The site on this DUF504 domain-containing protein from Nitrososphaerota posed a problem of mixed chemistry. Acidic side chains lay among exposed hydrophobic ones, so a binder had to cover nonpolar surface without leaving nearby charges unpartnered. The binder was a nanobody, numbered here sequentially along its chain, as is the target. Nothing was made or assayed, and all structures and binding effects are computed predictions.

Target sequence: MARKGRLEEIFSKALYADDAALYSVSYRDFENIVEVSLPEFVSLSENLQVIPQNRIVLVKKGNQILYRKHGY

Starting nanobody: QVQLQESGGGLVQPGGSLRLSCAASGFTSRIVSMRWYRQAPGEEREFVAFIVIRIGRINYADSVKGRFTISRDNGKNTLYLQMNSLKPEDTAVYFCVADNFRFGYSWGQGTQVTVSS

In the starting model, the nanobody's CDR1, CDR3 and framework surrounded a target strand and loop running from Tyr27 to Asn32, while CDR2 reached the helix bearing target Glu40 and Leu44. Each trial introduced mutations into the parent, the best nanobody up to that point.

## Trial 1: positions 35 and 55

Arg35 to Asn (CDR1) was combined with Ile55 to His (CDR2). The arginine had formed a salt bridge with target Asp29 and touched Phe30 and Asn32, while the isoleucine lay against target Glu40. Introducing the pair was predicted to lower binding sharply. No reliable pose emerged. Asparagine may have been too short to reach Asp29, but the two effects were not separated.

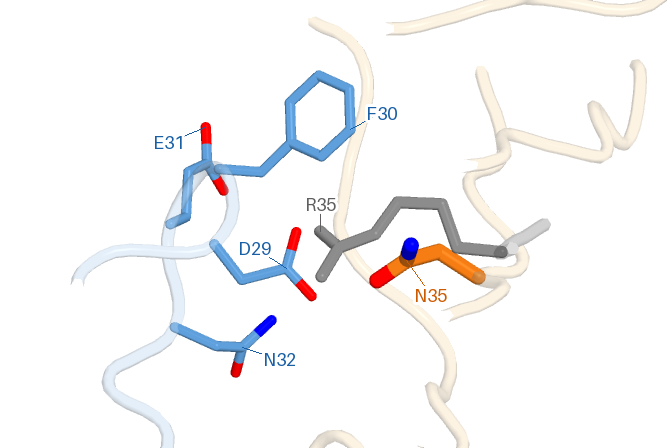
Arg35 to Asn near target Asp29, Phe30 and Asn32, with the old side chain gray, the new one orange and target residues blue. The close-ups each come from a single predicted structure, whose polar contacts are dashed; the text follows the consensus of the predictions, so the two can differ.

## Trial 2: position 101

Phe101 to Tyr altered a CDR3 ring nestled among target Tyr27, Phe41, Leu44, Ser45, Val50, Pro52 and Arg55. The variant's modelled binding fell far below the parent's, and its placement was uncertain. In this parent, the largely nonpolar pocket may have offered the hydroxyl no partner.

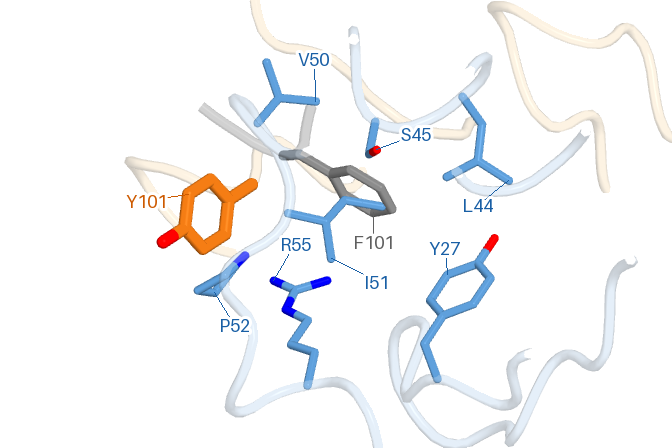
Phe101 to Tyr among target Tyr27, Leu44, Val50, Pro52 and Arg55.

## Trial 3: position 55

Ile55 to His was tried alone, replacing the side chain beside target Glu40. Its predicted binding was judged worse, again without a dependable pose. Nonpolar packing may have suited this spot better than a polar ring. The milder loss suggested that Asn35 had added to the damage in trial 1.

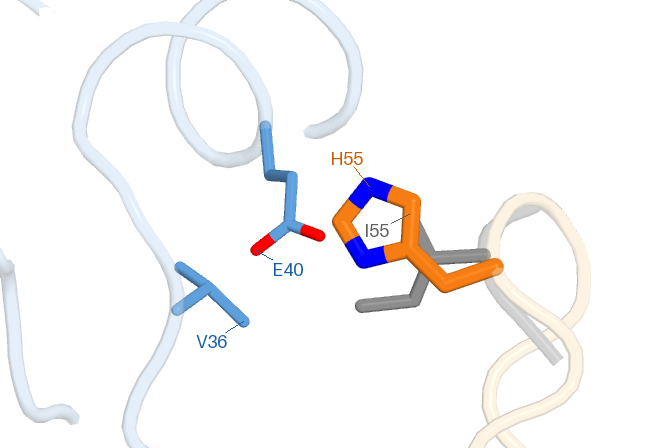
Ile55 to His near target Val36 and Glu40, with the variant laid onto the parent's pose.

## Trial 4: position 57

Arg57 to Lys changed a CDR2 residue that paired with target Glu40 and hydrogen-bonded to the Glu35 backbone. The mutation appeared to boost computed binding, and the variant became the parent. Lysine kept the backbone bond but lost the salt bridge, while binder Tyr105 gained a bond to the target Phe30 backbone. That exchange did not clearly explain the gain.

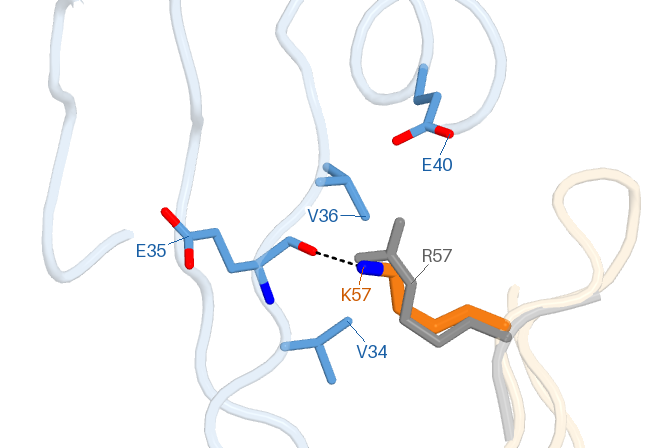
Arg57 to Lys beside target Val34, Glu35, Val36 and Glu40.

## Trial 5: positions 35, 99 and 101

Arg35 to His, Asp99 to Asn and Phe101 to Tyr were made together. Arg35 had paired with target Asp29, and Phe101 had filled the nonpolar pocket. Asp99, in CDR3, had paired with target Arg55 but lay close to the like charge of Asp29. With all three in place, predicted affinity was higher, and they were carried forward.

His35 and Asn99 both hydrogen-bonded to target Asp29. Tyr101 lay against target Tyr27, Arg28, Asp29, Ile51, Pro52 and Arg55 and bonded to the Arg28 backbone. Binder Arg30 and Val32 moved from target Glu46 and Leu44 toward Val50. Relieving the repulsion plausibly helped, and the rearrangement may have accommodated a tyrosine disfavored in trial 2, although no mutation could be credited alone.

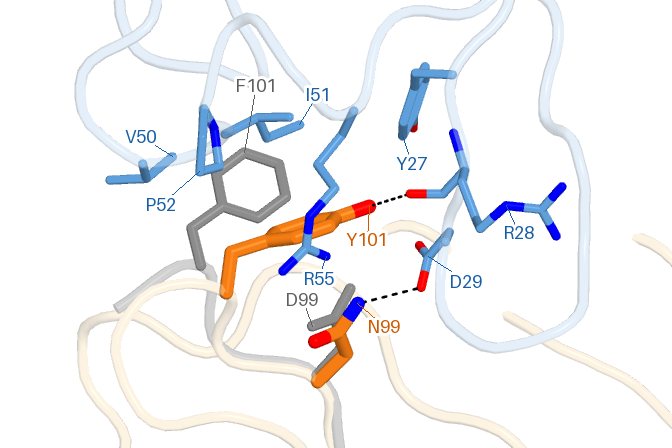
Phe101 to Tyr and Asp99 to Asn near target Arg28, Asp29, Pro52 and Arg55, with the old binder laid onto the new pose.

## Trial 6: positions 30 and 101

Arg30 to Ile (CDR1) accompanied Tyr101 to Asp. The arginine had rested on target Val50, and the tyrosine had spanned the surface from Tyr27 to Pro52. These mutations were predicted to weaken binding greatly. Ile30 found no lasting contact. Asp101 paired with target Arg55 and bonded to the Ile51 backbone, but covered much less surface, which probably outweighed those gains.

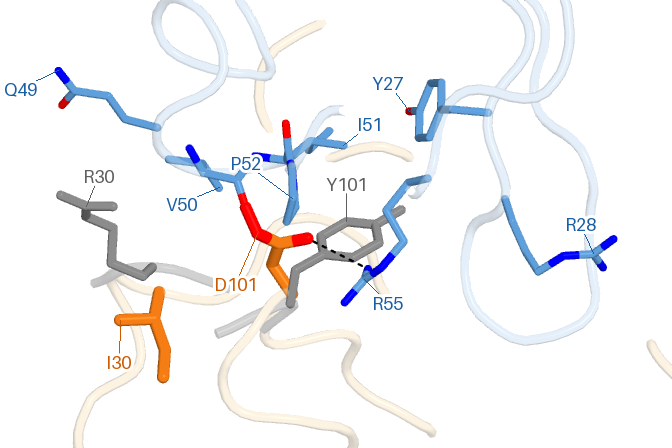
Tyr101 to Asp and Arg30 to Ile near target Val50, Ile51 and Arg55.

## Trial 7: position 101

Tyr101 to Asn replaced only the residue bonded to the target Arg28 backbone. In predicted binding, the variant badly underperformed the parent, and no trustworthy pose was found. A small amide presumably could not reproduce the ring's reach and packing.

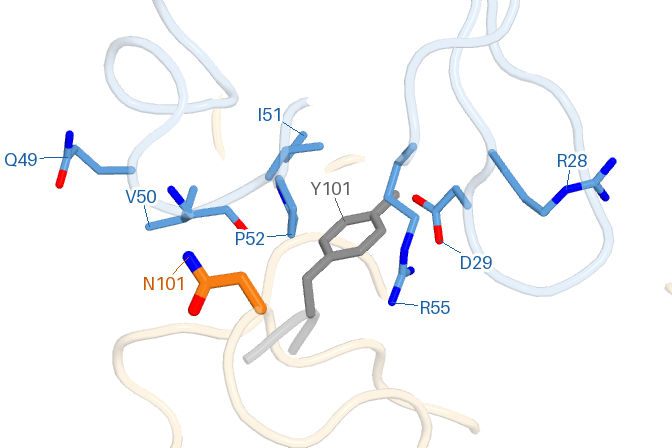
Tyr101 to Asn near target Arg28, Ile51, Pro52 and Arg55, with the variant laid onto the parent's pose.

## Trial 8: position 105

Tyr105 to Phe removed the hydroxyl from a CDR3 ring resting on target Phe30. Computed binding was judged about equivalent, and the parent was retained. Phenylalanine made the same contact, suggesting that the hydroxyl contributed little.

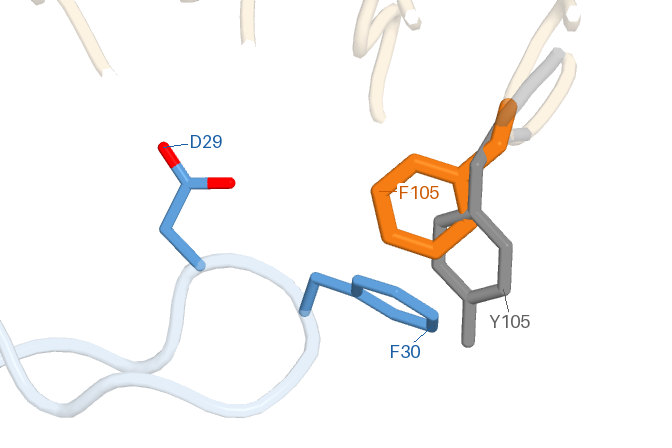
Tyr105 to Phe beside target Asp29 and Phe30.

## Trial 9: positions 33 and 50

Ser33 to Val (CDR1) was paired with Phe50 to Met (CDR2). The serine had hydrogen-bonded to target Asp29, and the phenylalanine had covered target Asn32 and Val34. The combination appeared to compromise modelled binding. Methionine kept both contacts, but valine only grazed Asp29, and binder Arg30 and Val32 left target Val50. The lost serine bond was a likely contributor.

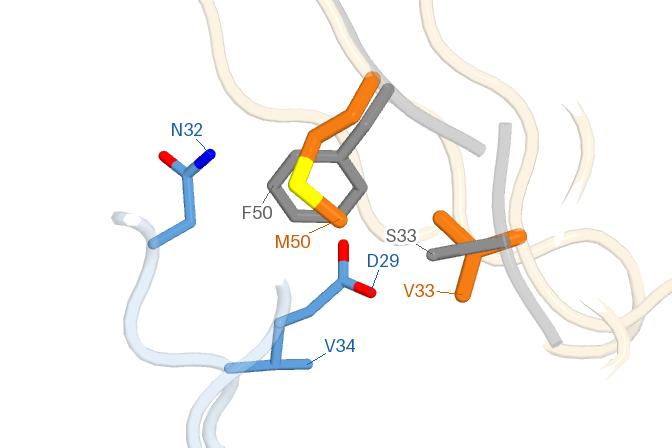
Phe50 to Met and Ser33 to Val near target Asp29, Asn32 and Val34.

## Trial 10: positions 32, 50 and 54

This trial combined Val32 to Ser, Phe50 to Leu and Arg54 to Val. Val32 had touched target Val50 and Ile51, and Phe50 target Asn32 and Val34. Arg54, in CDR2, had met target Leu44, paired with Glu46 and bonded to the Ser43 backbone. Expected affinity was much lower. Leucine preserved its contacts, whereas Ser32 had no stable partner and Val54 scarcely reached Ser43. Losing both nonpolar packing and a charge pair offered a plausible explanation.

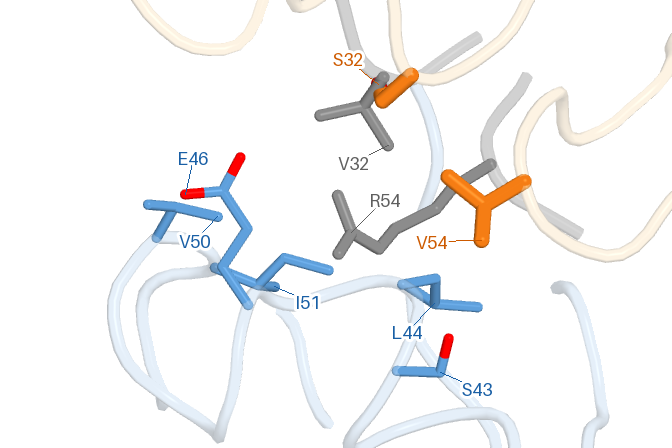
Arg54 to Val and Val32 to Ser near target Ser43, Glu46, Val50 and Ile51.

## Trial 11: position 33

Ser33 to Thr added a methyl group to a hydrogen-bond partner of target Asp29. Introducing it was predicted to reduce binding severely, and the pose became uncertain. Branching may have crowded the site, although the similarly branched valine had retained a pose in trial 9, so the size of the loss remained unexplained.

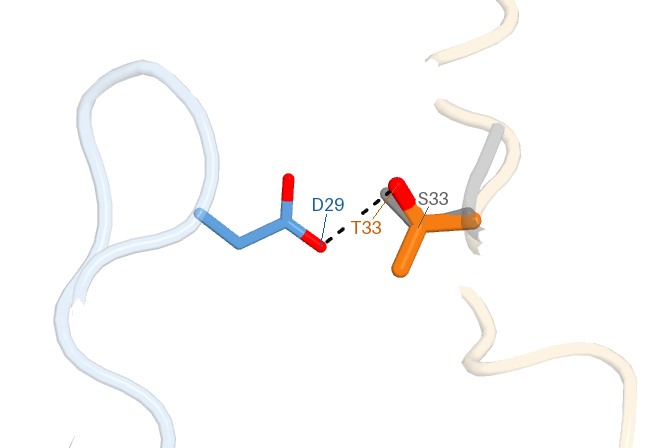
Ser33 to Thr beside target Asp29.

## Trial 12: positions 54 and 105

Arg54 to Lys was combined with Tyr105 to Val. The arginine had engaged target Ser43, Leu44 and Glu46, and the tyrosine target Phe30. The variant outperformed the parent in predicted binding and replaced it. Lysine kept the backbone bond and salt bridge and now also lay along Ser43, while valine still met Phe30. The flexible lysine may have fitted the helix better, but neither mutation was tested alone.

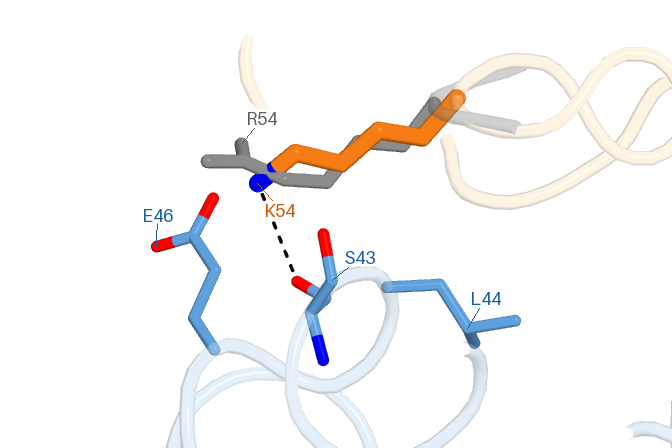
Arg54 to Lys beside target Ser43, Leu44 and Glu46.

## Trial 13: positions 33, 35 and 55

Ser33 to Arg and His35 to Tyr replaced two partners of target Asp29, while Ile55 to Leu altered packing against target Glu40 and Leu44. Predicted binding was judged far worse, with no credible pose. Two larger side chains may have overfilled the space around Asp29, and leucine's effect could not be read.

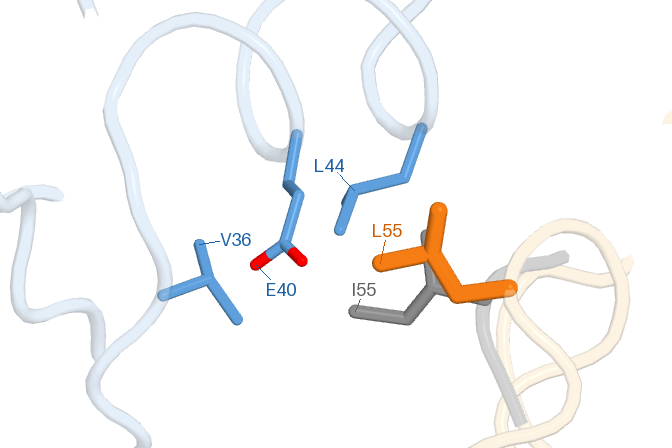
Ile55 to Leu near target Val36, Glu40 and Leu44.

## Trial 14: positions 33, 52 and 101

The mutations were Ser33 to Asp, Val52 to Ile and Tyr101 to Val. Ser33 had bonded to target Asp29 and Tyr101 to the Arg28 backbone, while Val52 (CDR2) only brushed target Tyr27, Val34 and Leu44. Together they appeared to impair computed binding heavily, leaving the placement unresolved. Repulsion from Asp29 and loss of the ring were both plausible causes.

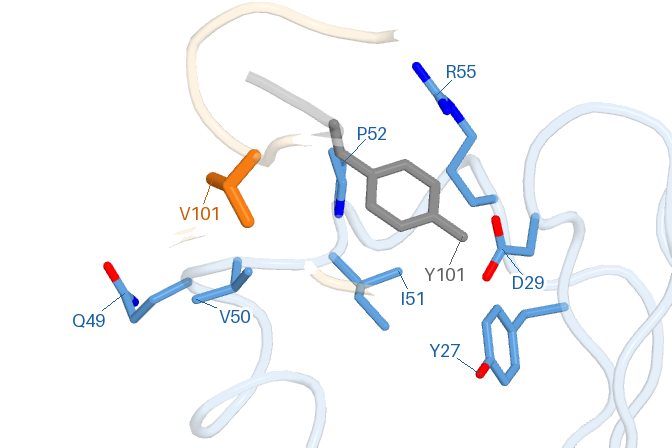
Tyr101 to Val near target Asp29, Ile51, Pro52 and Arg55, with the variant laid onto the parent's pose.

## Trial 15: positions 57, 99 and 101

Lys57 to Thr, Asn99 to Asp and Tyr101 to Phe changed residues touching target Val34, Asp29 and Arg28, respectively. Once they were present, predicted affinity was lower. Thr57 made no persistent contact, Phe101 lacked the Arg28 bond, and Asp99 regained target Arg55 at the price of repulsion from Asp29. Binder Lys54 also lost its salt bridge. Any of these could have contributed.

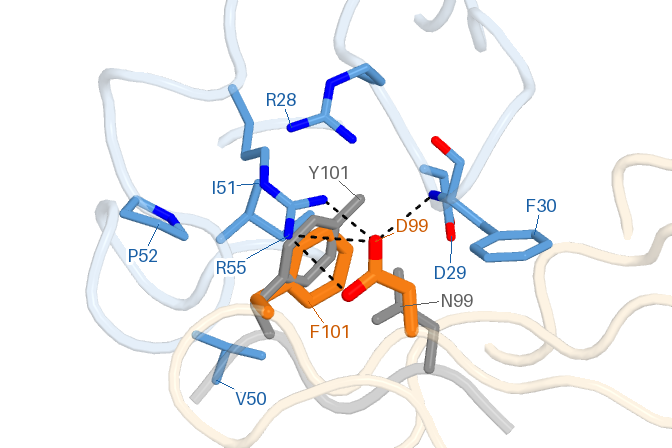
Tyr101 to Phe and Asn99 to Asp near target Arg28, Asp29, Phe30 and Arg55.

## Trial 16: positions 33, 57 and 101

Ser33 to Pro, Lys57 to Pro and Tyr101 to Phe affected contacts with target Asp29, Val34 and Arg28, respectively. The set was predicted to lower binding steeply, and no convincing pose resulted. Two hydroxyls were gone, and the prolines may also have distorted the nanobody's backbone.

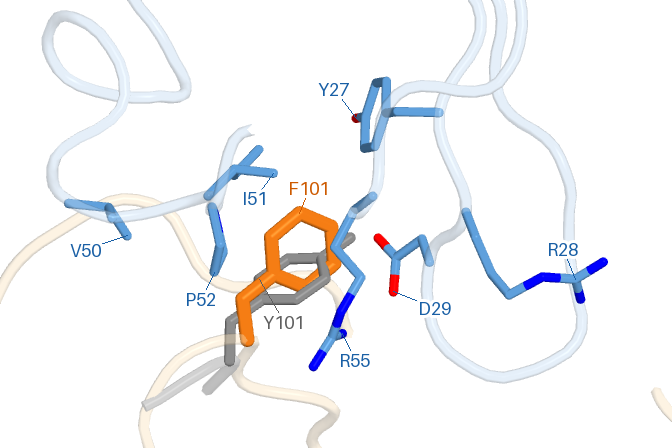
Tyr101 to Phe near target Arg28, Asp29, Pro52 and Arg55, with the variant laid onto the parent's pose.

## Trial 17: positions 54 and 101

Lys54 to Arg and Tyr101 to Trp replaced residues bonded to the target backbone at Ser43 and Arg28. The variant's modelled binding trailed the parent's. Arginine still paired with target Glu46, and tryptophan lay against target Tyr27, Val50, Ile51, Pro52 and Arg55. Both backbone bonds disappeared, however, and the larger ring apparently did not compensate.

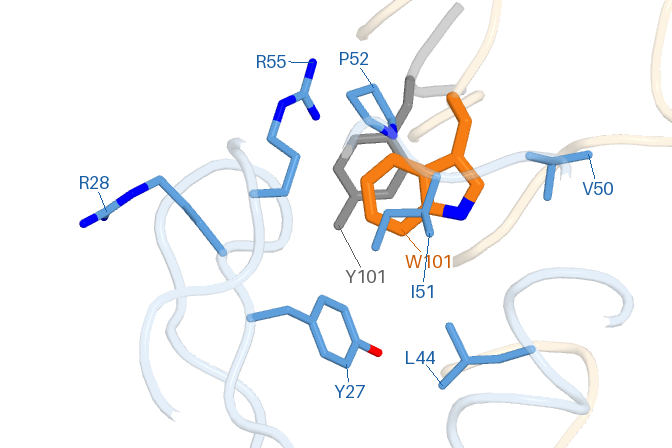
Tyr101 to Trp among target Tyr27, Val50, Ile51, Pro52 and Arg55.

## Trial 18: positions 32, 101 and 105

Val32 to Ile, Tyr101 to Pro and Val105 to Tyr changed residues lying on target Ile51, the Arg28 to Pro52 surface and Phe30, respectively. Computed binding was judged worse. Ile32 kept its contact and Tyr105 added bonds to target Asp29 and Phe30, but Pro101 touched only Val50 and binder Lys54 lost Ser43. The reduced coverage at position 101 probably contributed.

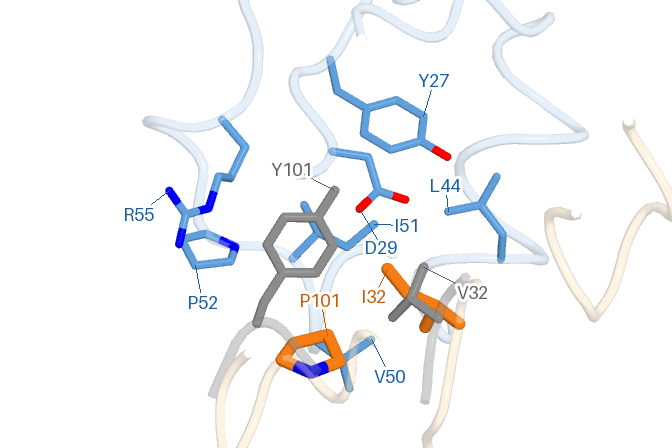
Tyr101 to Pro and Val32 to Ile near target Val50, Ile51 and Pro52.

## What the predictions favored

The best design came from trial 12 and carried Arg35 to His, Arg54 to Lys, Arg57 to Lys, Asp99 to Asn, Phe101 to Tyr and Tyr105 to Val. Its predicted binding far exceeded that of the starting nanobody, with moderate confidence in the interface.

Final nanobody: QVQLQESGGGLVQPGGSLRLSCAASGFTSRIVSMHWYRQAPGEEREFVAFIVIKIGKINYADSVKGRFTISRDNGKNTLYLQMNSLKPEDTAVYFCVANNYRFGVSWGQGTQVTVSS

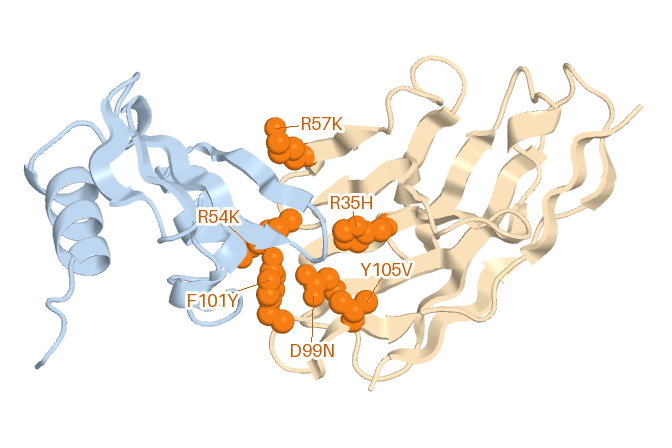
The final complex, with the target pale blue, the binder pale orange and side chains that differ from the start as orange spheres.

The predictions favored surrounding target Asp29 with neutral hydrogen-bond donors, namely binder Ser33, His35 and Asn99. With the latter two present, position 101 favored tyrosine, which combined broad packing with a bond to the target Arg28 backbone. Target Phe30 was covered by binder Tyr37, Val97, Val105 and Trp107, and position 105 needed no hydroxyl. Lysine suited position 54, facing target Ser43 and Glu46, and position 57, beside target Val34. Binder Val32, Phe50 and Ile55 supplied further nonpolar packing.

The models argued against acidic residues near target Asp29, anything larger than serine at binder position 33, histidine at 55 and small side chains at 101. Several of these preferences rested on combined mutations, and extra salt bridges alone did not ensure better predicted binding.